Client: The target is the ribosome maturation factor RimP from a Bacteroidota species, possibly one domain of it. I have its sequence and that of a starting minibinder, 81 residues long.
Target sequence: MISKELVNQHIEEWINNKPFFLVDLNISTDLRIAIEIESVEGNVSIDDCADLSKHVESCLNTLDADFSLDVSSAGIGQPFKVFRQYQKHLGEAVDVRLKNGQKLTGTLLNCDEEKFCLSVQRKVKPEGAKRPKLVEQQECYTHEETVSVSSKIIF
Starting binder sequence: QSLRERFEELMEEAEEIVEELKERFFPDDDYRMRVSLEDDDEDDIFYVRVEVIDDDGNEVRITASNNGGYSVHRPRRRRRR

Modelled complex:
């Protein structure tokens, strides 16, 4: 039978000695298999997706089961799903949506299992100042209070 | 940028994708291809979809987006008598 454990095993075989990591693996009850990968550095190419697709398909075709297979990569602006995506994007601009409805953009400074921290620019009016000043502040948010974090497209 | 220039750029990308992958999935030259352009008005994301099928019923659907994402889809195989 095709299981998540079996498919993951074949994905890990393909990843061995390649600069990729698994972002998501879903298998529906009617065997629609969806795999998402990302590169440790840089971007996943269409050839990478095709190569993984062919590898997994060849491994699963020895089973007497009918399935469909989708292999994809995240594009810029898609929400991060795994901790390694945060690690990949340290020092880069990210968009954050919080559960309280706030939206903010900042540079990702660090992350761990409970939280992440950003450098954000805020307009603040120091006491005695006539006009607000734009200052850079470190702000930390828990993953629990966050809806999504995604890389920001810079043009 | 004119609509013609934009269309030509996306068609060129689709052709490059197909050329890169045809030996991998379609070693014979006997296949049919359909290319379409889709957009998502809310996100300014464009998709080029390439659907290729050969005479033996092997099919691949490829999607490439202007945000750098790719998808390779292998649908269920159909049984023929």
């Amino acid at each position: 039978m095709i299981s998540k454990e079996l498919v993951n095993q074949h994905i890990e075989e393909w990843i061995n000695n390649k600069p990729f990591f698994l972002v998501d693996l879903n298998i529906s009850t009617d065997l629609r298999i969806a795999i998402e990968i990302e590169s440790v550095e840089g971007n996943v190419s269409i050839d990478d997706c095709a190569d993984l697709s062919k590898h997994v398909e060849s491994c699963l075709n020895t089973l007497d089961a009918d399935f469909s297979l989708d292999v994809s990569s995240a594009g810029i602006g898609q929400p991060f799903k795994v901790f390694r995506q945060y690690q990949k994007h340290l020092g880069e601009a990210v968009d954050v949506r919080l559960k309280n409805g706030q939206k903010l953009t900042g540079t990702l400074l660090n992350c761990d299992e409970e939280k992440f921290c950003l450098s954000v620019q805020r307009k603040v009016k120091p006491e005695g100042a006539k006009r607000p000043k734009l200052v850079e502040q470190q702000e930390c948010y828990t993953h629990e209070e966050t809806v999504s974090v995604s890389s920001k497209i810079i043009f | 940028q004119s609509l013609r220039e934009r269309f030509e750029e996306l068609m060129e990308e689709a052709e490059e994708i197909v050329e890169e992958l045809k030996e991998r999935f379609f070693p014979d030259d006997d296949y049919r291809m359909r290319v379409s352009l889709e957009d998502d008005d809310e996100d300014d994301i464009f998709y080029v979809r390439v659907e290729v099928i050969d005479d033996d019923g092997n099919e691949v659907r490829i999607t490439a987006s202007n945000n750098g994402g790719y998808s390779v889809h292998r649908p269920r195989r159909r049984r023929r008598r």
How does the starting design sit?

Consultant: It uses its first helix and its fourth strand. On the helix, the binder's Ile17 packs on the target's Ile46, Phe25 packs on Ala50, and Arg24 forms salt bridges with Asp47 and Asp51, all on a target helix. The binder's strand 4 pairs backbone to backbone with the target strand that includes Val71 and Ser73. Along it, Tyr70 and Val72 pack on Ile46, Arg74 forms a salt bridge with Glu57, and Arg76 reaches Asp30 and Asp66. Structures and binding effects alike are computed here, not measured, so whether any of these designs really binds is unknown.

Client: Start with the loop before strand 4. The edit is Asn67→Tyr. What does Asn67 do in the parent, and what follows?

Consultant: Asn67 packs on the target's Gly75, its side chain hydrogen-bonds to the backbone of Ile76, and its own backbone pairs with Ile76 too. By the model, the mutant is less likely to bind, so the parent stays. Tyr67 has no reliably predicted position. A plausible reason is size: a small amide suits this backbone contact, and a bulky ring may not fit in its place.

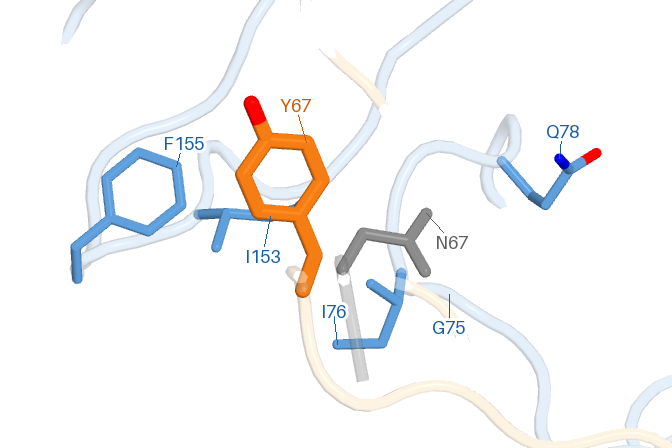
Asn67→Tyr, with the old side chain in gray, the new one in orange and the target's Gly75, Ile76, Gln78, Ile153 and Phe155 in blue. Only one of the repeated predictions is pictured each time, with dashes for its possible hydrogen bonds; the text follows the consensus of the predictions, so the two can differ.

Client: Now the far end of strand 4, with Pro75→Glu. What is Pro75 touching?

Consultant: Very little: it only grazes the target's Phe67 and Ser68. The predicted effect of the edit is positive, and this mutant becomes the parent. Glu75 forms a salt bridge with the target's Arg32, and hydrogen-bonds to and packs on Ser68. Nearby, the binder's His73 gains a hydrogen bond to Asp70. Arg76 now pairs with Phe67 through its backbone and reaches the backbone of Ala65 with its side chain, while giving up its packing on Asp66. The likely gain is a negative charge that answers Arg32.

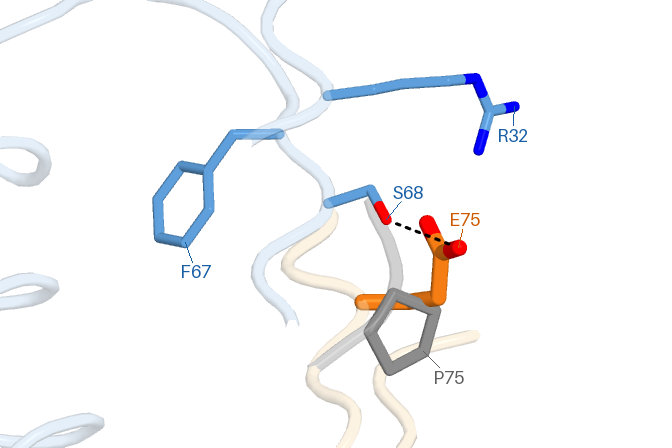
Pro75→Glu, beside the target's Arg32, Phe67 and Ser68.

Client: Does the length of that acid matter? The edit is Glu75→Asp, in place of the side chain that bridges to Arg32 and bonds to Ser68.

Consultant: By the model, this mutant is far less likely to bind, and Glu75 is kept. Asp75 makes only marginal contact with Phe67 and Ser68. The binder's His73 also loses its bond to Asp70, Arg76 its bond to the backbone of Ala65, and Arg77 its packing on Asp66. The charge is the same, so the shorter side chain probably fails to reach Arg32.

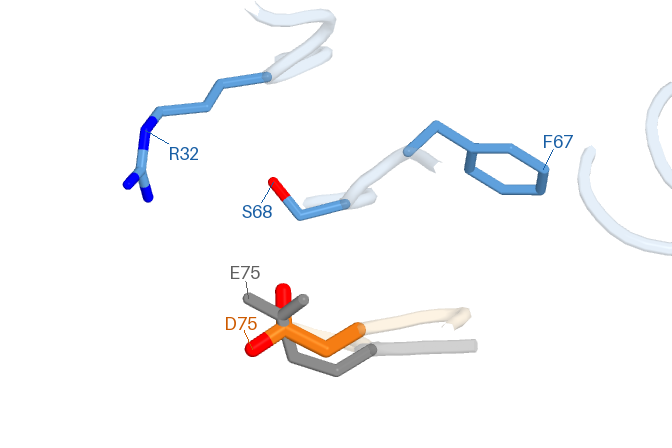
Glu75→Asp, with the target's Arg32, Phe67 and Ser68.

Client: On strand 3, Ile62 packs on the target's Ile46. What does Ile62→Phe do?

Consultant: The predicted effect is negative, and the parent is unchanged. Yet Phe62 still packs on Ile46, so the contacts don't explain the drop. The larger ring may fit less well, but nothing in the model shows that directly.

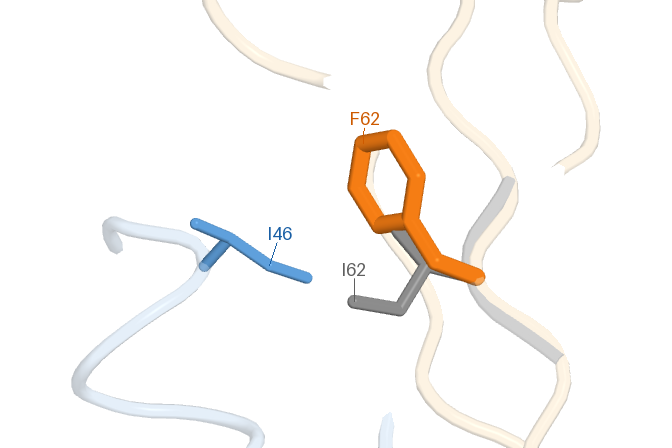
Ile62→Phe, with the target's Ile46.

Client: Next is Arg77→Glu, in the loop after strand 4. Arg77 packs on the target's Asp66 in the parent. What happens when its charge is reversed?

Consultant: The mutant is much less likely to bind, by the model, and Arg77 remains. Glu77 cannot be placed with any certainty. The likely reason is repulsion, since the edit brings a negative charge towards the acidic Asp66.

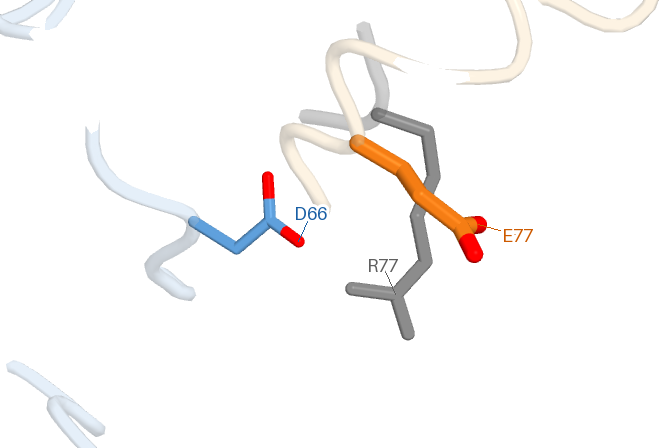
Arg77→Glu, with the target's Asp66.

Client: Back to position 75, where Glu75 holds Arg32 and Ser68. The edit is Glu75→Arg. How does it fare?

Consultant: The predicted effect is strongly negative, so the parent keeps Glu75. The model finds no dependable position for Arg75. Two positive side chains, the binder's Arg75 and the target's Arg32, would probably repel each other.

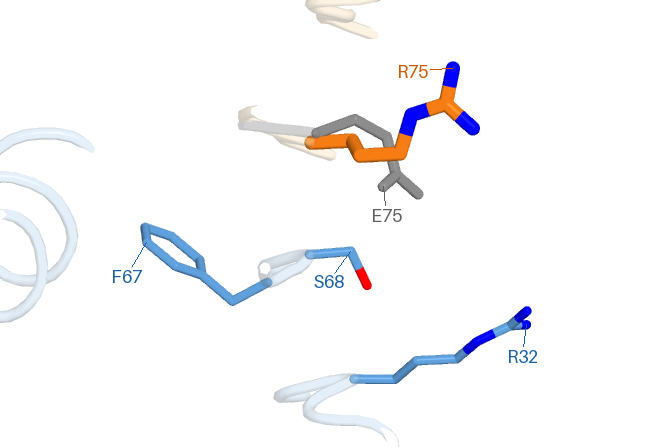
Glu75→Arg, with the target's Arg32, Phe67 and Ser68.

Client: And with no charge at all? Glu75→Met removes the acid but leaves a long, flexible side chain.

Consultant: This mutant is less likely to bind, by the model, and is not carried forward. Met75 still packs on Ser68, but the salt bridge with Arg32 and the hydrogen bond to Ser68 are gone. Met has no charge to offer Arg32, which probably accounts for the loss.

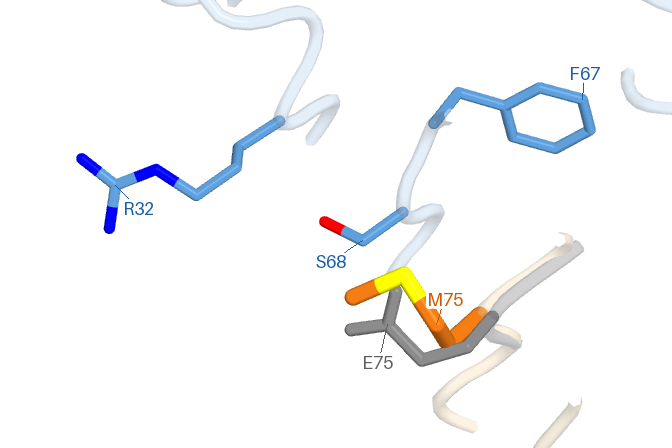
Glu75→Met, with the target's Arg32, Phe67 and Ser68.

Client: One residue along, Arg76 packs on the target's Phe67, pairs with its backbone, and sends its side chain to the backbone of Ala65. What does Arg76→Gln change?

Consultant: The model makes the mutant less likely to bind, and Arg76 stays. Gln76 keeps both the packing and the backbone pairing with Phe67, but loses the bond to the backbone of Ala65. Gln is shorter and uncharged, so it is probably less able to make that contact.

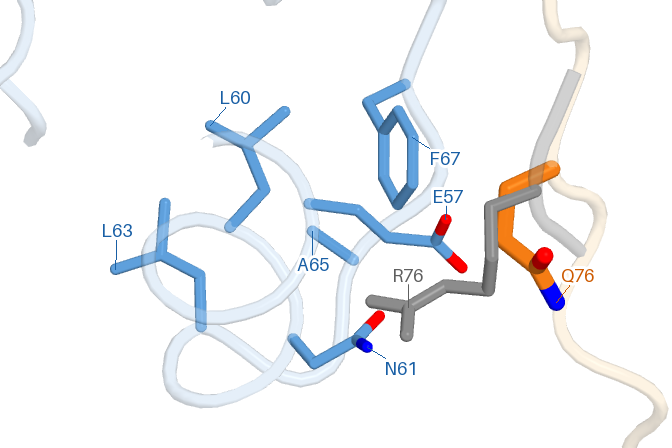
Arg76→Gln, with the target's Glu57, Leu60, Asn61, Leu63, Ala65 and Phe67.

Client: Position 75 once more, with Glu75→Trp. The edit trades the contacts with Arg32 and Ser68 for a large aromatic surface. Is that a fair exchange?

Consultant: Not in the prediction: the mutant is far less likely to bind, and the parent stands. Trp75 has no well-defined position against the target. Its ring is bulky and carries no negative charge, so it probably cannot replace what Glu75 gives Arg32.

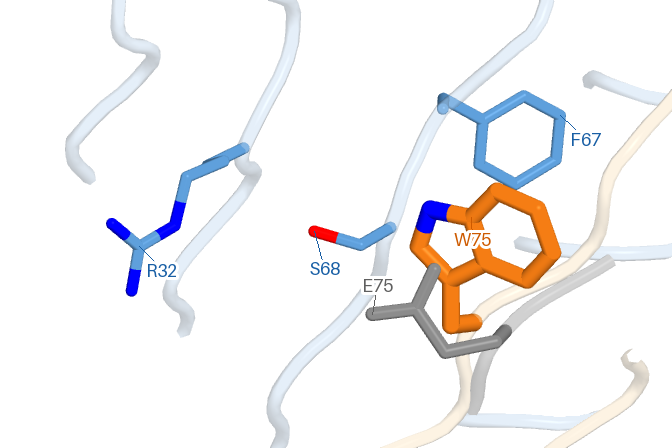
Glu75→Trp, with the target's Arg32, Phe67 and Ser68.

Client: Then Arg76→Asn, a still shorter amide in place of the arginine that contacts Phe67 and the backbone of Ala65.

Consultant: The predicted effect is negative, and large; the parent holds. Asn76 does find new hydrogen bonds, to the target's Glu57 and Asn61, and keeps its packing and backbone pairing with Phe67. But the bond to the backbone of Ala65 is lost, the binder's Val72 no longer packs on Ala50, and Glu75 loses its contacts with Ser68. The short side chain perhaps makes its new bonds at the expense of its neighbours.

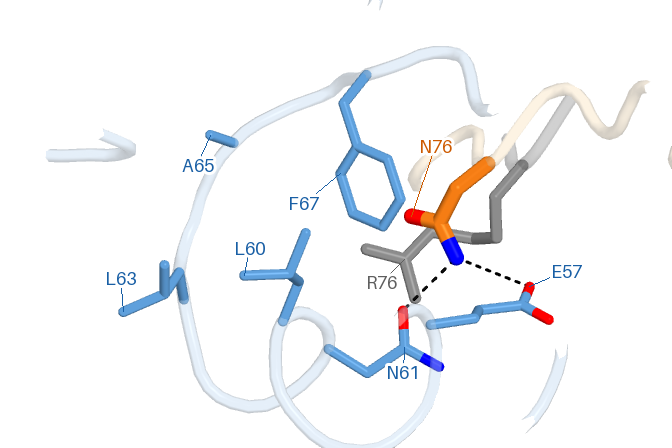
Arg76→Asn, with the target's Glu57, Leu60, Asn61, Leu63, Ala65 and Phe67.

Client: At the start of strand 4, Tyr70 packs on the target's Val44, Ser45 and Ile46, and its backbone bonds with Ser73. What does Tyr70→Val do?

Consultant: By the model, this mutant is more likely to bind, and it becomes the parent. Val70 packs on Val44 and Ile46 and keeps the backbone pairing with Ser73, though it gives up Ser45 and one further backbone bond to Ser73. The binder's Ser71 now packs on Ser72. A compact, nonpolar side chain probably suits the greasy pair of Val44 and Ile46 better than a large ring with a hydroxyl.

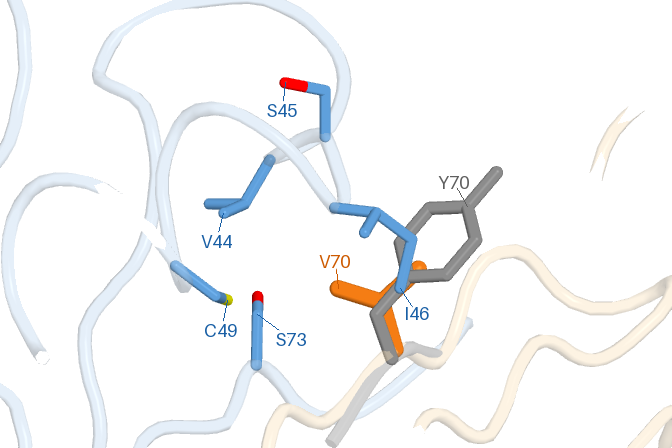
Tyr70→Val, with the target's Val44, Ser45, Ile46, Cys49 and Ser73.

Client: Now a combined edit: Arg24→Tyr + Asp44→Glu + Val70→Met. In this parent, Arg24 only skirts Ala50, Asp51 and Lys54, Asp44 lies at the margin of Phe155, and Val70 packs on Val44 and Ile46. Where does the mutant land?

Consultant: It lands level with the parent, as likely to bind by the model, and is not carried forward. Tyr24 packs on the target's Lys54, as does the binder's Leu21. Glu44 has no lasting contact. Met70 keeps Ile46 and the pairing with Ser73 but drops Val44. Gains and losses may cancel, but with the edits made together their separate effects can't be told apart.

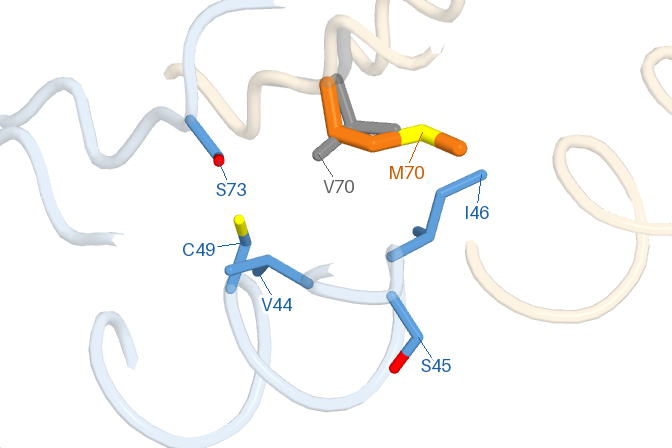
Val70→Met, from the combined edit, with the target's Val44, Ser45, Ile46, Cys49 and Ser73.

Client: On helix 1, Ile17 packs on the target's Ile46. Does Ile17→Trp alter the picture?

Consultant: Hardly: the predicted effect is neutral, and the parent keeps Ile17. Trp17 packs on Ile46 as well, and the binder's Phe25 picks up packing on Lys54. One nonpolar side chain replaces another on the same nonpolar neighbour, which may be why little changes.

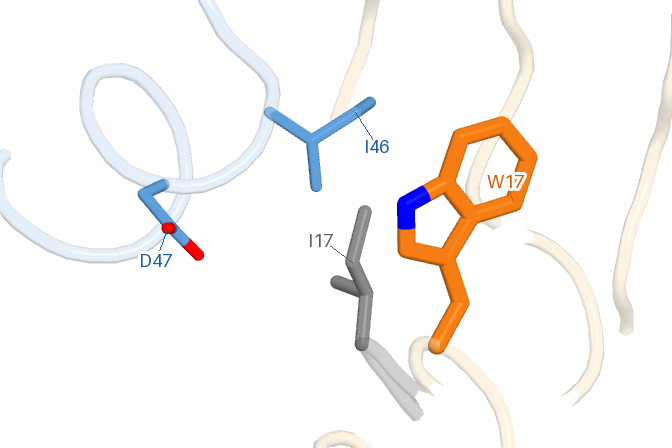
Ile17→Trp, with the target's Ile46 and Asp47.

Client: One turn further along the helix, Glu20 lies close to the target's Asp47, acid near acid. What does Glu20→Ile do?

Consultant: The predicted effect is positive, and this mutant is the new parent. Ile20 packs on Ile46 and Asp47. The binder's Arg24 now forms a salt bridge with Asp47 and packs on Ala50 and Asp51. On strand 4, Ser71 loses its packing on Ser72, and His73 its packing on Asp70. Removing a negative charge beside Asp47 probably helps, while the new side chain adds nonpolar contact.

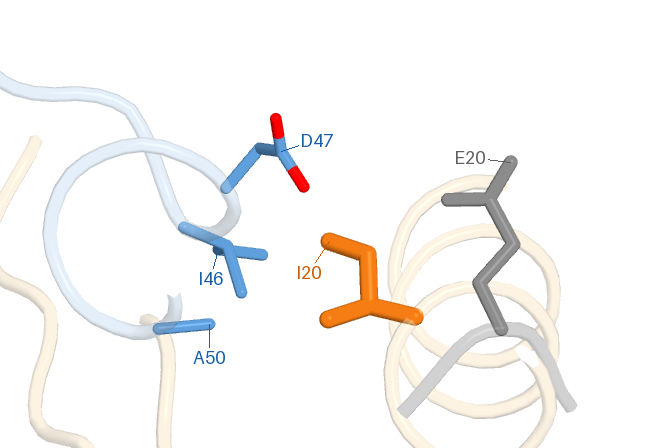
Glu20→Ile, with the target's Ile46, Asp47 and Ala50.

Client: Another combined edit: Arg24→Lys + Phe25→Trp + Ser71→His. In the parent, Arg24 bridges to Asp47 and Asp51 and packs on Ala50 and Asp51, Phe25 packs on Ala50 and Lys54, and Ser71 hydrogen-bonds to Asp70. What comes of changing all of them?

Consultant: The mutant is more likely to bind, by the model, and replaces the parent. Lys24 keeps the salt bridges and the packing, adds packing on Lys54, and its backbone bonds to Lys54. Trp25 packs on Ala50, Ser53 and Lys54 and hydrogen-bonds to Glu57. His71 keeps its bond to Asp70 and packs on Asp70 and Ser72. Elsewhere, the binder's Val72 gains Ser53 and His73 packs on Asp70, while Ile62 leaves Ile46, Asp44 leaves Phe155 and Arg78 leaves Ala65. Glu23 also now sits near Asp47, a pairing of like charges. The larger aromatic side chains may add contact, but no single edit can be credited.

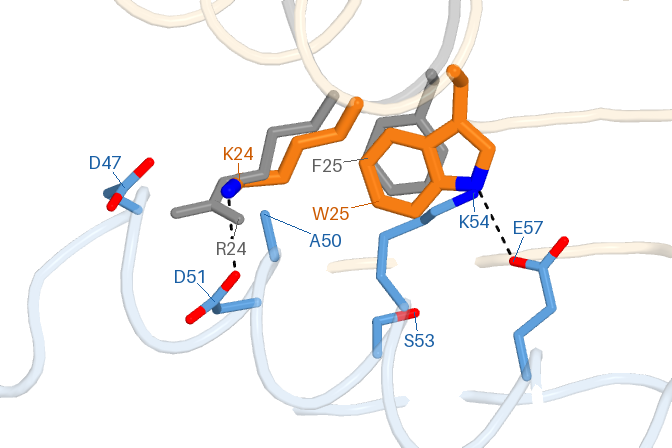
Arg24→Lys and Phe25→Trp, from the combined edit, with the target's Asp47, Ala50, Asp51, Ser53, Lys54 and Glu57.

Client: In the loop after strand 4, Arg78 reaches the backbone of the target's Asn61 and Leu63 with its side chain, and its own backbone bonds to Asp66. What about Arg78→His?

Consultant: The mutant is about as likely to bind as the parent, by the model, and the parent stays. His78 bonds to the backbone of Leu63 and Ala65, packs on Ala65, and keeps its own backbone bond to Asp66. Meanwhile the binder's Arg76 loses its bonds to the backbone of Leu63 and Ala65. Polar contacts gained at one position and lost at the other may balance out.

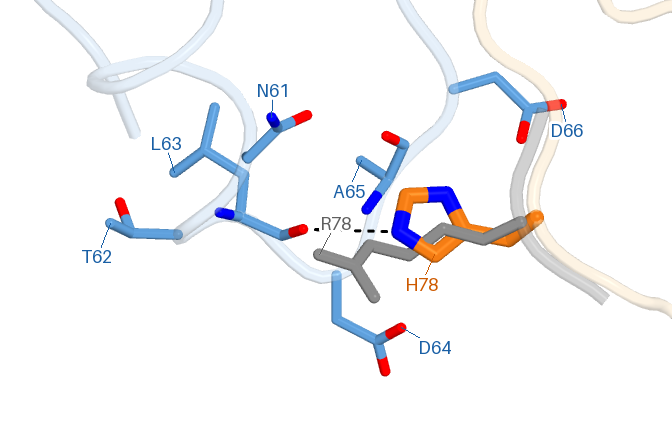
Arg78→His, with the target's Asn61, Thr62, Leu63, Asp64, Ala65 and Asp66.

Client: Which design is the best overall, then?

Consultant: The parent that carries Glu20→Ile, Arg24→Lys, Phe25→Trp, Tyr70→Val, Ser71→His and Pro75→Glu. By the model, it is far more likely to bind than the starting design.
Final binder sequence: QSLRERFEELMEEAEEIVEILKEKWFPDDDYRMRVSLEDDDEDDIFYVRVEVIDDDGNEVRITASNNGGVHVHRERRRRRR

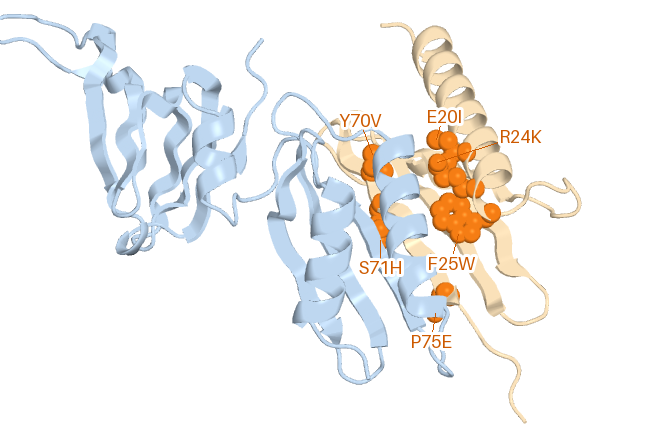
The whole final complex, with the target in pale blue, the binder in pale orange and the side chains that differ from the start as orange spheres.

Client: What does this target want from a binder?

Consultant: The predictions favor matching each patch of the surface. Position 75 is the clearest case: it wants glutamate, long enough and negative enough for the target's Arg32. Proline, aspartate, methionine, arginine and tryptophan all do worse there. Position 76 wants arginine, as both shorter amides weaken the predicted binding. Position 77 should not turn acidic, because Asp66 is close by. Position 78 accepts arginine or histidine.

Around the target's Ile46, the binder needs nonpolar side chains, but size matters by position. Valine is favored over tyrosine at 70, and isoleucine over phenylalanine at 62, while 17 takes isoleucine or tryptophan equally well. At 20, isoleucine is favored over a glutamate that faces Asp47. Position 24 suits a positive side chain that can bridge to Asp47 and Asp51, though tyrosine there, tested only in combination, costs nothing overall. Tryptophan at 25 and histidine at 71 belong to a favorable combination, so their separate worth is open. At 67, keep the small asparagine that holds the backbone of Ile76, and avoid a bulky ring.

Above all, avoid acids beside the target's Asp47 and Asp66, and avoid giving up the salt bridge to Arg32.